# Mutations in an antibody Fv against a Providencia helix-turn-helix protein

Target, a helix-turn-helix protein from Providencia: MTLGNRVKQRRKLLGYTQYVLAKQIGLTQQAINRIESDAISRPRFILELAQVLECDPEWLLKGPLVLTKD

Starting Fv, with heavy and light chains each numbered sequentially: VH: QVQLQQSGPELEKPGASVKISCKASGYTFTNYNVNWVKQSHGKSLEWIGLIRTYLGRASYNQKFRGKATLTVDKSSSTAYMDLLSLTSEDSAVYFCARIRGPSTAFAYWGSGTPVTVSS VL: DIELTQSPAIMSASPGEKVTMTCSASSSVNYIHWYQQKSGTSPKRWIYDTSNLASGVPGRFSGSGSGNSYSLTISSVEAEDDATYYCQQKHVGLMTFGSGTKVEIK

Computed backbone of the complex, before any changes:
Amino acid sequence: MTLGNRVKQRRKLLGYTQYVLAKQIGLTQQAINRIESDAISRPRFILELAQVLECDPEWLLKGPLVLTKD
Amino acid sequence: QVQLQQSGPELEKPGASVKISCKASGYTFTNYNVNWVKQSHGKSLEWIGLIRTYLGRASYNQKFRGKATLTVDKSSSTAYMDLLSLTSEDSAVYFCARIRGPSTAFAYWGSGTPVTVSS
Amino acid sequence: DIELTQSPAIMSASPGEKVTMTCSASSSVNYIHWYQQKSGTSPKRWIYDTSNLASGVPGRFSGSGSGNSYSLTISSVEAEDDATYYCQQKHVGLMTFGSGTKVEIK
């Protein structure tokens, strides 16, 4: 599962459209679409993106194996 | 270990203001939002809002706009909530809370700060 | 605004009984979280993303549901399950909690 897939999955879980998510971060909808399609592999705003998506930034960047233990 | 240490109980008069603190330890403070929750005696939990600690941007439940103000001090890893123009309706226990992992569920909670507004 | 209605508000059960409580949403939601709170303490994350048990939660607990209707079930209650259980959701920036179900073990 890629970073773009995790961003998309999380956005949908929270009920955001790409447009609404973009507004929360100060990006364009096109930028969100490029992130979600994996055209951008290391978003420069990963911490702000994770906070708007209300998730662990390490999970967002690296996936579920980082967070298997409480 | 992740800890959210809240300031102690407050007793205030109507019309006063109070500032509640939530000091975080055991993790990188700017990596996670701090959420605030109100629990009135005999009532359910109410979400007040959150502060995005990286840039210090708050988002509020509309019910609490004008009542609560959320801020952070990154250098001390502390989140604050100011409650303004206190009334008896503001008497409650106030919690700070944080998510863990991919879930939006609050895995870590402060011990709560009781606020009593005497009439 | 999405309201979460929990039912029943209070229930009594004897050790070994199966109990089920519900959380009904006024509009369809994608998930529900459940918290356990004992008197005088902070809530504890209990079940997250509808059906995942938090670390340390006994296997007798389960969560299920979709859309507007969610439930928490205890297959065989024990004395330590005496607590209030709250459901929670967040959708488009607004988080809400249910009013709680108080479980009294006799």

All structures and outcomes below are computational predictions, and none has been tested experimentally.

## Trial 1: heavy Thr53→Pro/heavy Leu55→Phe/light Val92→Tyr

With these three mutations, predicted binding deteriorates, and the starting design remains the incumbent. Originally, heavy Thr53 hydrogen-bonds to target Gln51, heavy Leu55 rests against target Glu48, and light Val92 lies along target Leu14–Tyr16. The variant cannot be placed reliably, so the cause is uncertain, although proline lacks both the hydroxyl and the backbone NH of threonine.

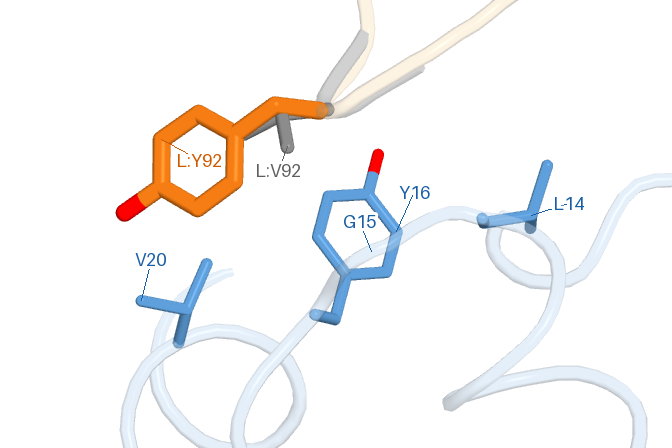
Light Val92→Tyr near target Leu14, Gly15 and Tyr16, with the old side chain gray, the new one orange and target residues blue. Only one of the repeated predictions is pictured each time, with dashes for its possible hydrogen bonds; the discussion ignores those that don't recur across predictions.

## Trial 2: heavy Asn31→His/light Tyr31→Gln/light His91→Tyr

This combination is predicted to make a better binder and becomes the incumbent. Heavy His31 keeps the contact with target Pro57 and adds Leu47. Light Tyr91 settles against target Leu14 and Gly15, which histidine only grazed, while light Gln31 still meets target Leu13. The larger side chains at heavy 31 and light 91 may fill the interface better, but their effects are not separated.

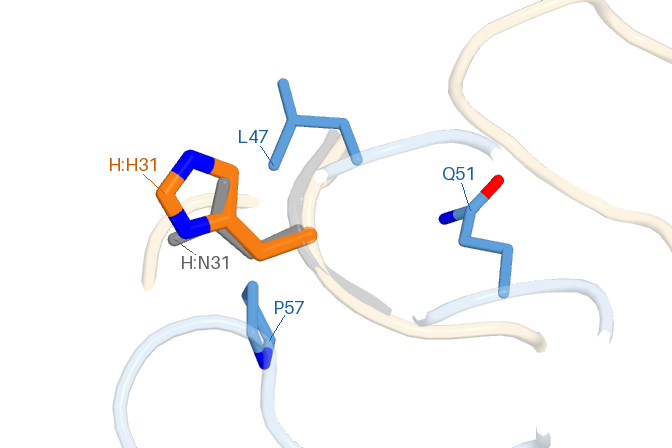
Heavy Asn31→His with target Leu47, Gln51 and Pro57.

## Trial 3: heavy Gly101→Ile

Next to the incumbent, the heavy Gly101→Ile variant is predicted to bind better, and it is carried forward. In CDR-H3, glycine's backbone hydrogen bond with target Asp56 gives way to isoleucine packing against target Cys55, Trp59 and Leu67. Covering this hydrophobic patch plausibly outweighs the lost bond. Heavy His31 also shifts from target Leu47 to Glu58, and heavy Tyr32 gains a hydrogen bond to target Asp70.

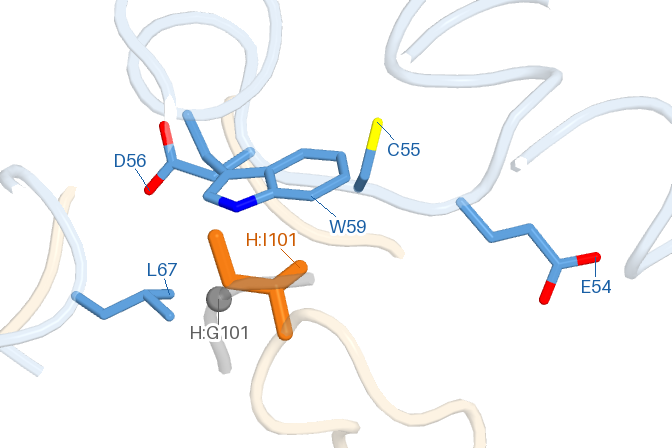
Heavy Gly101→Ile with target Cys55, Asp56, Trp59 and Leu67.

## Trial 4: heavy Thr53→Lys/heavy Tyr108→Asn

Computed binding goes down sharply for this pair, which is discarded. Heavy Thr53's backbone hydrogen bond to target Gln51 disappears, as does heavy Tyr108's marginal contact with target Asp70, and neither replacement engages the target consistently. Heavy Tyr32 also lets go of target Asp56, suggesting a disturbance beyond the mutated sites.

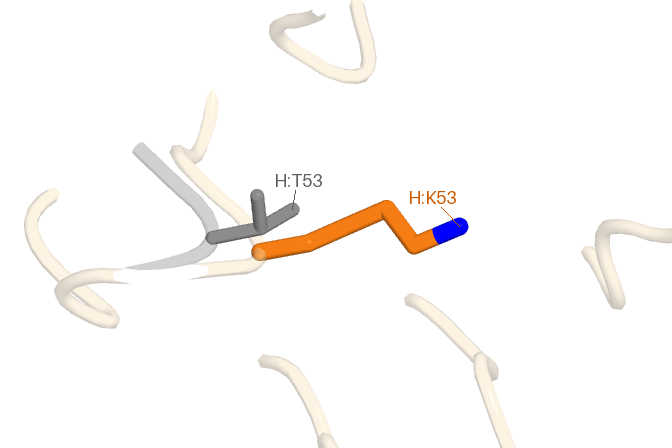
Heavy Thr53→Lys, with the old binder superimposed on the new pose and no target residue close enough to draw.

## Trial 5: heavy Arg52→Lys/light Val92→Thr

With these mutations, predicted binding improves, and both are kept. Heavy Lys52 gives up arginine's hydrogen bond to target Gln24 but lies against Val52 as well as Gln51. Light Thr92 reproduces valine's backbone bond with target Leu14 and its contact with Gly15. The slimmer lysine may fit this helix surface better, though neither mutation is tested alone.

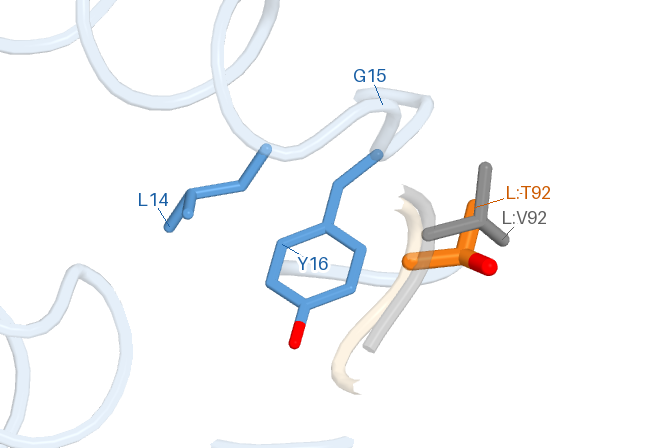
Light Val92→Thr with target Leu14, Gly15 and Tyr16.

## Trial 6: heavy Tyr32→Asn/heavy Ser103→Asp/heavy Thr104→Ser

This variant is expected to be a far poorer binder than the incumbent and is dropped. Heavy Tyr32 hydrogen-bonds to target Asp56 and Asp70, whereas the shorter asparagine hardly reaches Asp56. Heavy Asp103 finds no stable partner, and heavy Arg98 loses its salt bridge to target Asp70. A new hydrogen bond from heavy Ser104 to target Arg10 apparently cannot compensate.

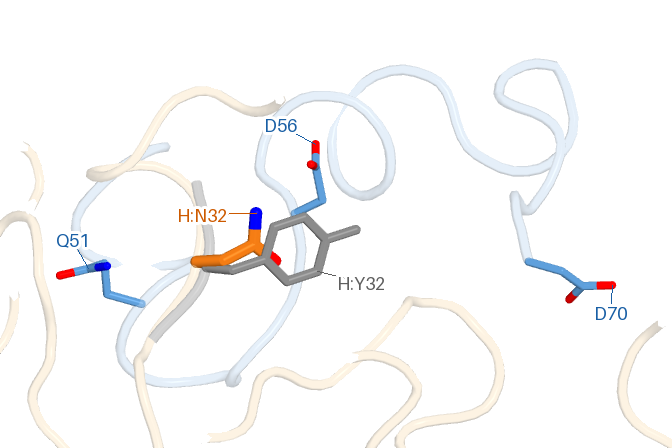
Heavy Tyr32→Asn with target Gln51, Asp56 and Asp70.

## Trial 7: heavy His31→Ser/heavy Ile101→Gly

Relative to the incumbent, this double mutant is predicted to bind far worse, and it is not retained. Heavy Ser31 holds target Pro57 but loses Glu58. Heavy Gly101 recovers a backbone bond to target Asp56 while giving up isoleucine's packing against Cys55, Trp59 and Leu67. This agrees with trial 3, although serine may share the cost.

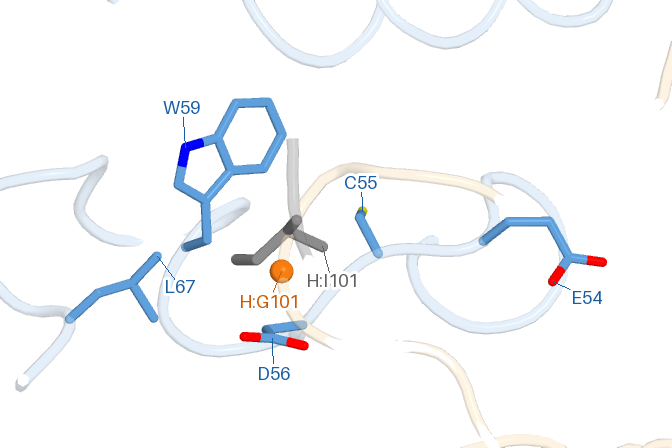
Heavy Ile101→Gly with target Cys55, Asp56, Trp59 and Leu67.

## Trial 8: heavy Asn33→Phe/heavy Arg100→Lys/light Gly93→Trp

Modelled binding falls steeply with this set, and the incumbent stands. Beforehand, heavy Asn33 hydrogen-bonds to target Gln51, heavy Arg100 bonds to the backbone of target Asp70, and light Gly93 skims target Leu14 and Tyr16. No dependable pose emerges afterward. Phenylalanine cannot replace asparagine's side-chain bonds, and the new rings may crowd the interface, but both explanations are conjecture.

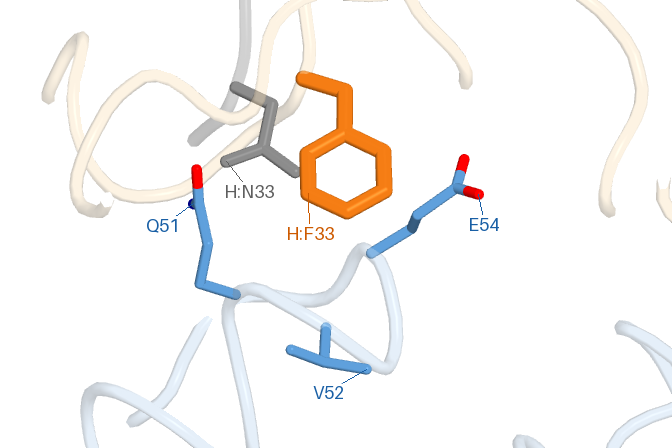
Heavy Asn33→Phe with target Gln51, Val52 and Glu54.

## Trial 9: heavy Lys52→Leu/heavy Arg57→Lys/heavy Arg100→Asp

Predicted binding deteriorates greatly with these mutations, and none is kept. Heavy Leu52 retains target Gln51 but loses Val52, while heavy Lys57 preserves the bond to the backbone of target Gln24. Heavy Asp100 loses arginine's hold on target Asp70, and the heavy Arg98 salt bridge goes too. Reversing a charge beside that acidic residue may cause repulsion.

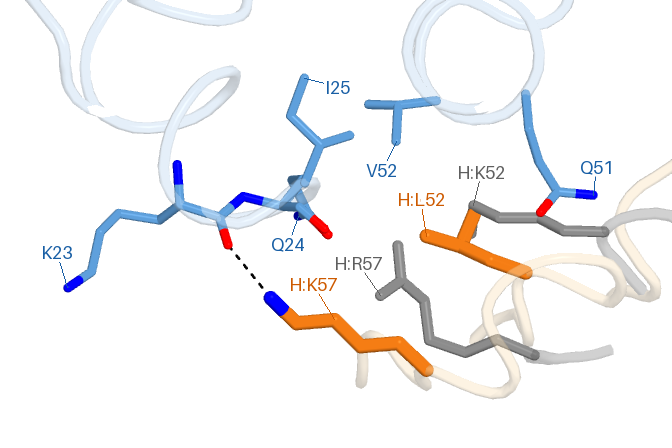
Heavy Lys52→Leu/heavy Arg57→Lys with target Gln24, Gln51 and Val52.

## Trial 10: heavy Tyr32→Glu/heavy Tyr54→Trp/light Lys90→Trp

This combination is computed to give a much poorer binder and is set aside. In the incumbent, heavy Tyr32 bonds to target Asp56 and Asp70, heavy Tyr54 covers target Leu47, Glu48 and Gln51, and light Lys90 forms a salt bridge with target Glu54. The variant's placement is too uncertain to assign contacts. Adding a carboxylate and removing a lysine plausibly suits this acidic surface badly.

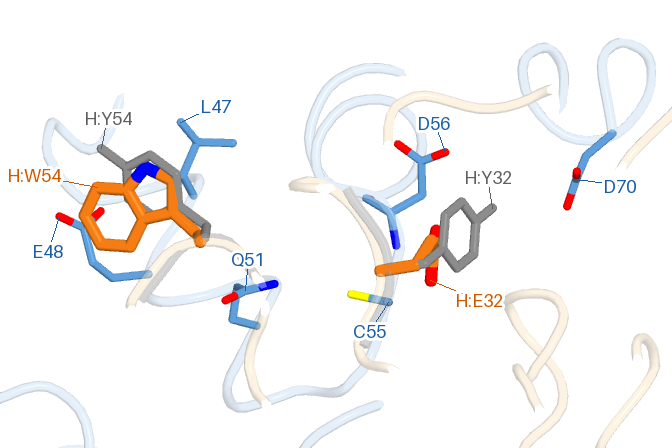
Heavy Tyr54→Trp/heavy Tyr32→Glu, with the variant superimposed on the earlier pose, near target Leu47, Glu48, Gln51, Asp56 and Asp70.

## Trial 11: light Thr92→Lys

The light Thr92→Lys variant is predicted to bind about as well as the incumbent, which stays. Lysine keeps the bond with target Leu14 and the contact with Gly15, while light Lys90 adds packing against target Glu54. The Leu14 bond joins backbone to backbone, which probably explains why such a different side chain is tolerated.

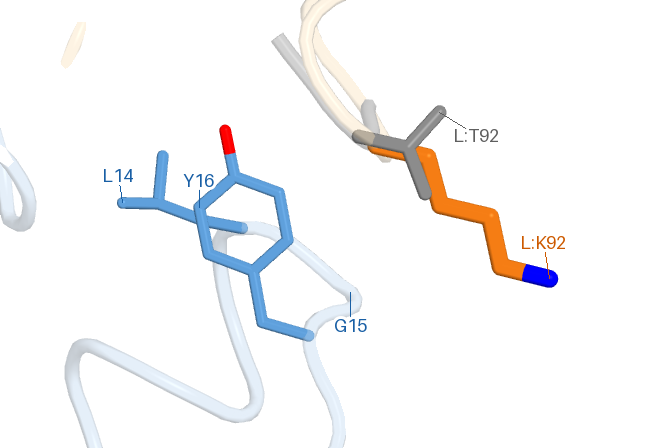
Light Thr92→Lys with target Leu14, Gly15 and Tyr16.

## Trial 12: heavy His31→Phe/heavy Lys52→Leu/light Thr92→Tyr

Computed binding goes down with these mutations, leaving the incumbent in place. Heavy Phe31 meets target Pro57 and Glu58 as histidine does, but heavy Leu52 again loses target Val52. Light Tyr92 adds a bond to the backbone of target Gly15 and packing against Tyr16, while light Asn30 loses its bond to target Leu13. The losses may outweigh these gains, though no single cause is isolated.

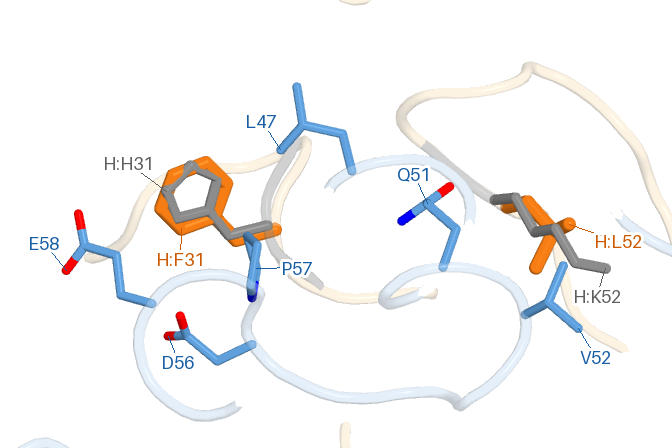
Heavy His31→Phe/heavy Lys52→Leu with target Gln51, Val52, Pro57 and Glu58.

## Trial 13: heavy Leu55→Met/heavy Phe106→Leu/light Thr92→Lys

With this set, predicted binding improves, and all three mutations enter the incumbent. Heavy Met55 keeps leucine's contact with target Glu48 and its backbone bond to Gln51, but no longer lies against Gln51. Heavy 106 has no persistent target contact before or after, and light Lys92 keeps threonine's contacts. The contacts do not explain the gain. Since light Lys92 alone is about neutral, the heavy-chain mutations probably contribute.

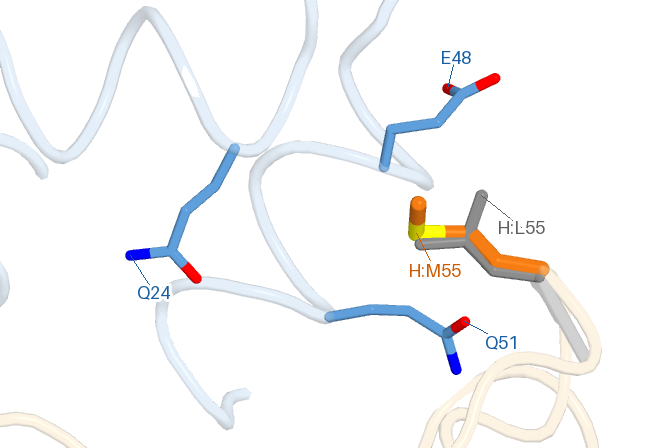
Heavy Leu55→Met with target Gln24, Glu48 and Gln51.

## Trial 14: heavy Thr30→Trp/heavy His31→Leu/heavy Ile99→Lys

This triple mutant is expected to be a far poorer binder and is discarded. Heavy Trp30 keeps a backbone bond to target Gln51 and adds Leu47, and heavy Lys99 forms a salt bridge with target Glu54, which isoleucine only brushed. However, heavy Leu31 loses target Glu58 and heavy Tyr32 loses target Asp56. The new contacts seem to come at the expense of established CDR-H1 interactions.

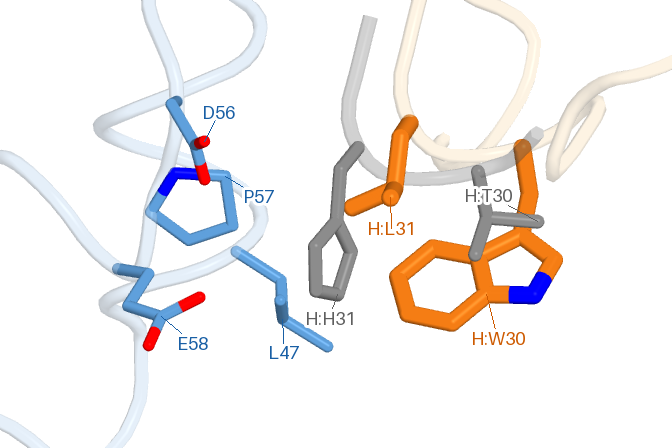
Heavy His31→Leu/heavy Thr30→Trp with target Leu47, Asp56, Pro57 and Glu58.

## Trial 15: heavy Tyr32→His/light Lys92→Val

Next to the incumbent, this variant is predicted to bind about equally well, and it is not adopted. Heavy His32 preserves the hydrogen bond and packing with target Asp56, though not the bond to Asp70. Light Val92 keeps lysine's contacts and adds target Tyr16. A polar ring that reaches target Asp56 may be enough at heavy 32, unless gains elsewhere mask a cost.

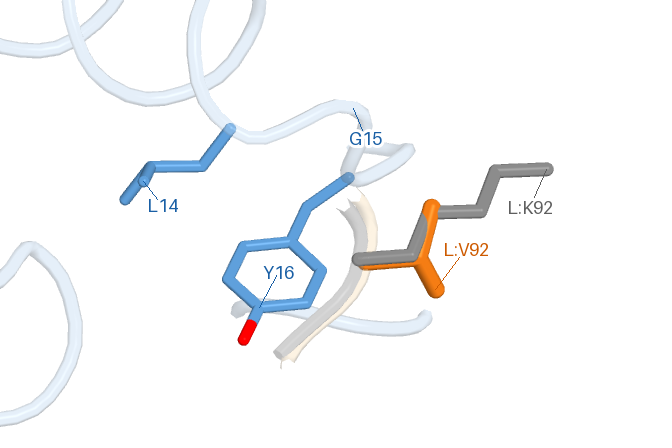
Light Lys92→Val with target Leu14, Gly15 and Tyr16.

## Trial 16: heavy Ile99→Asn/heavy Pro102→Trp

Modelled binding drops sharply for this pair, and the incumbent stays. Heavy Asn99 gains a hydrogen bond to the backbone of target Glu54. Heavy Trp102 keeps proline's contacts with target Arg10 and Trp59 but loses Leu67, and neighbouring heavy Ile101 loses target Cys55. Proline's rigidity may help hold CDR-H3 over the hydrophobic patch, although either mutation could be responsible.

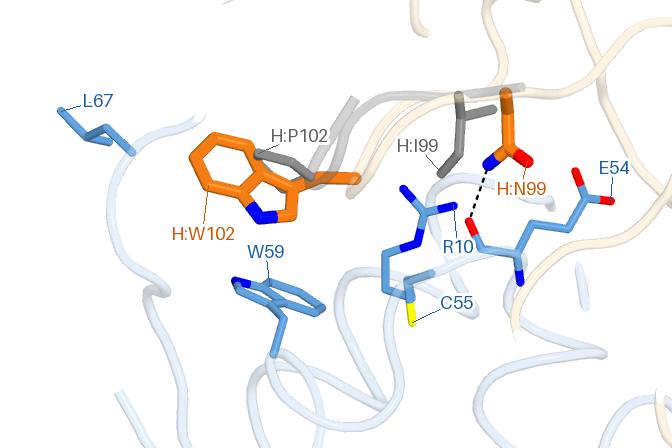
Heavy Pro102→Trp/heavy Ile99→Asn with target Arg10, Glu54, Cys55, Trp59 and Leu67.

## The final design and what the target wants

The best design overall comes from trial 13 and is predicted to bind far better than the start, with a confidently modelled interface. It carries Asn31→His/Arg52→Lys/Leu55→Met/Gly101→Ile/Phe106→Leu in the heavy chain and Tyr31→Gln/His91→Tyr/Val92→Lys in the light chain.

Final sequence: VH: QVQLQQSGPELEKPGASVKISCKASGYTFTHYNVNWVKQSHGKSLEWIGLIKTYMGRASYNQKFRGKATLTVDKSSSTAYMDLLSLTSEDSAVYFCARIRIPSTALAYWGSGTPVTVSS VL: DIELTQSPAIMSASPGEKVTMTCSASSSVNQIHWYQQKSGTSPKRWIYDTSNLASGVPGRFSGSGSGNSYSLTISSVEAEDDATYYCQQKYKGLMTFGSGTKVEIK

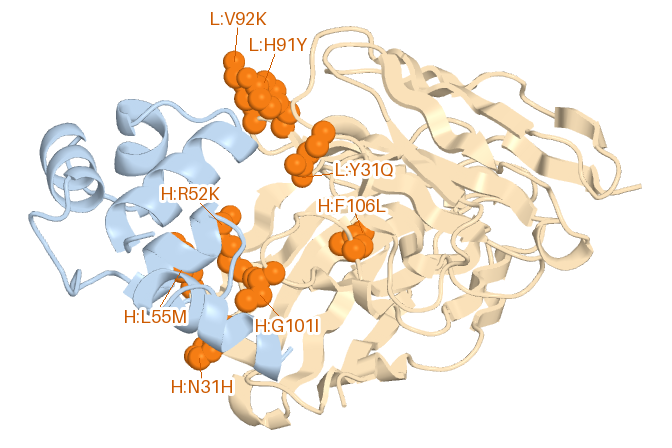
The whole final complex, with the target pale blue, the binder pale orange and side chains that differ from the start as orange spheres.

The predictions favor hydrophobic cover for target Cys55, Trp59 and Leu67, supplied by heavy Ile101 and Pro102. Heavy Gly101→Ile is the only gain traced to a single mutation. Around target Gln51, they favor hydrogen bonds from heavy Asn33, Thr53 and the nearby backbone, with packing from heavy Lys52 and Tyr54.

The target's acidic residues are best matched by rings and positive charges: heavy His31 against target Glu58, tyrosine or perhaps histidine at heavy 32 for target Asp56, heavy Arg98 and Arg100 for target Asp70, and light Lys90 for target Glu54. Light Gln31 and Tyr91 cover target Leu13–Gly15, while light 92 bonds through its backbone and appears to accept valine, threonine or lysine.

The changes to avoid are inferred mostly from combined mutations. The predictions disfavor glycine at heavy 101, acidic residues at heavy 32 or 100, leucine at heavy 52, proline or lysine at heavy 53, and large aromatics at heavy 33, heavy 102, light 90 or light 93. They also disfavor new contacts that come at the cost of heavy 32's hold on target Asp56.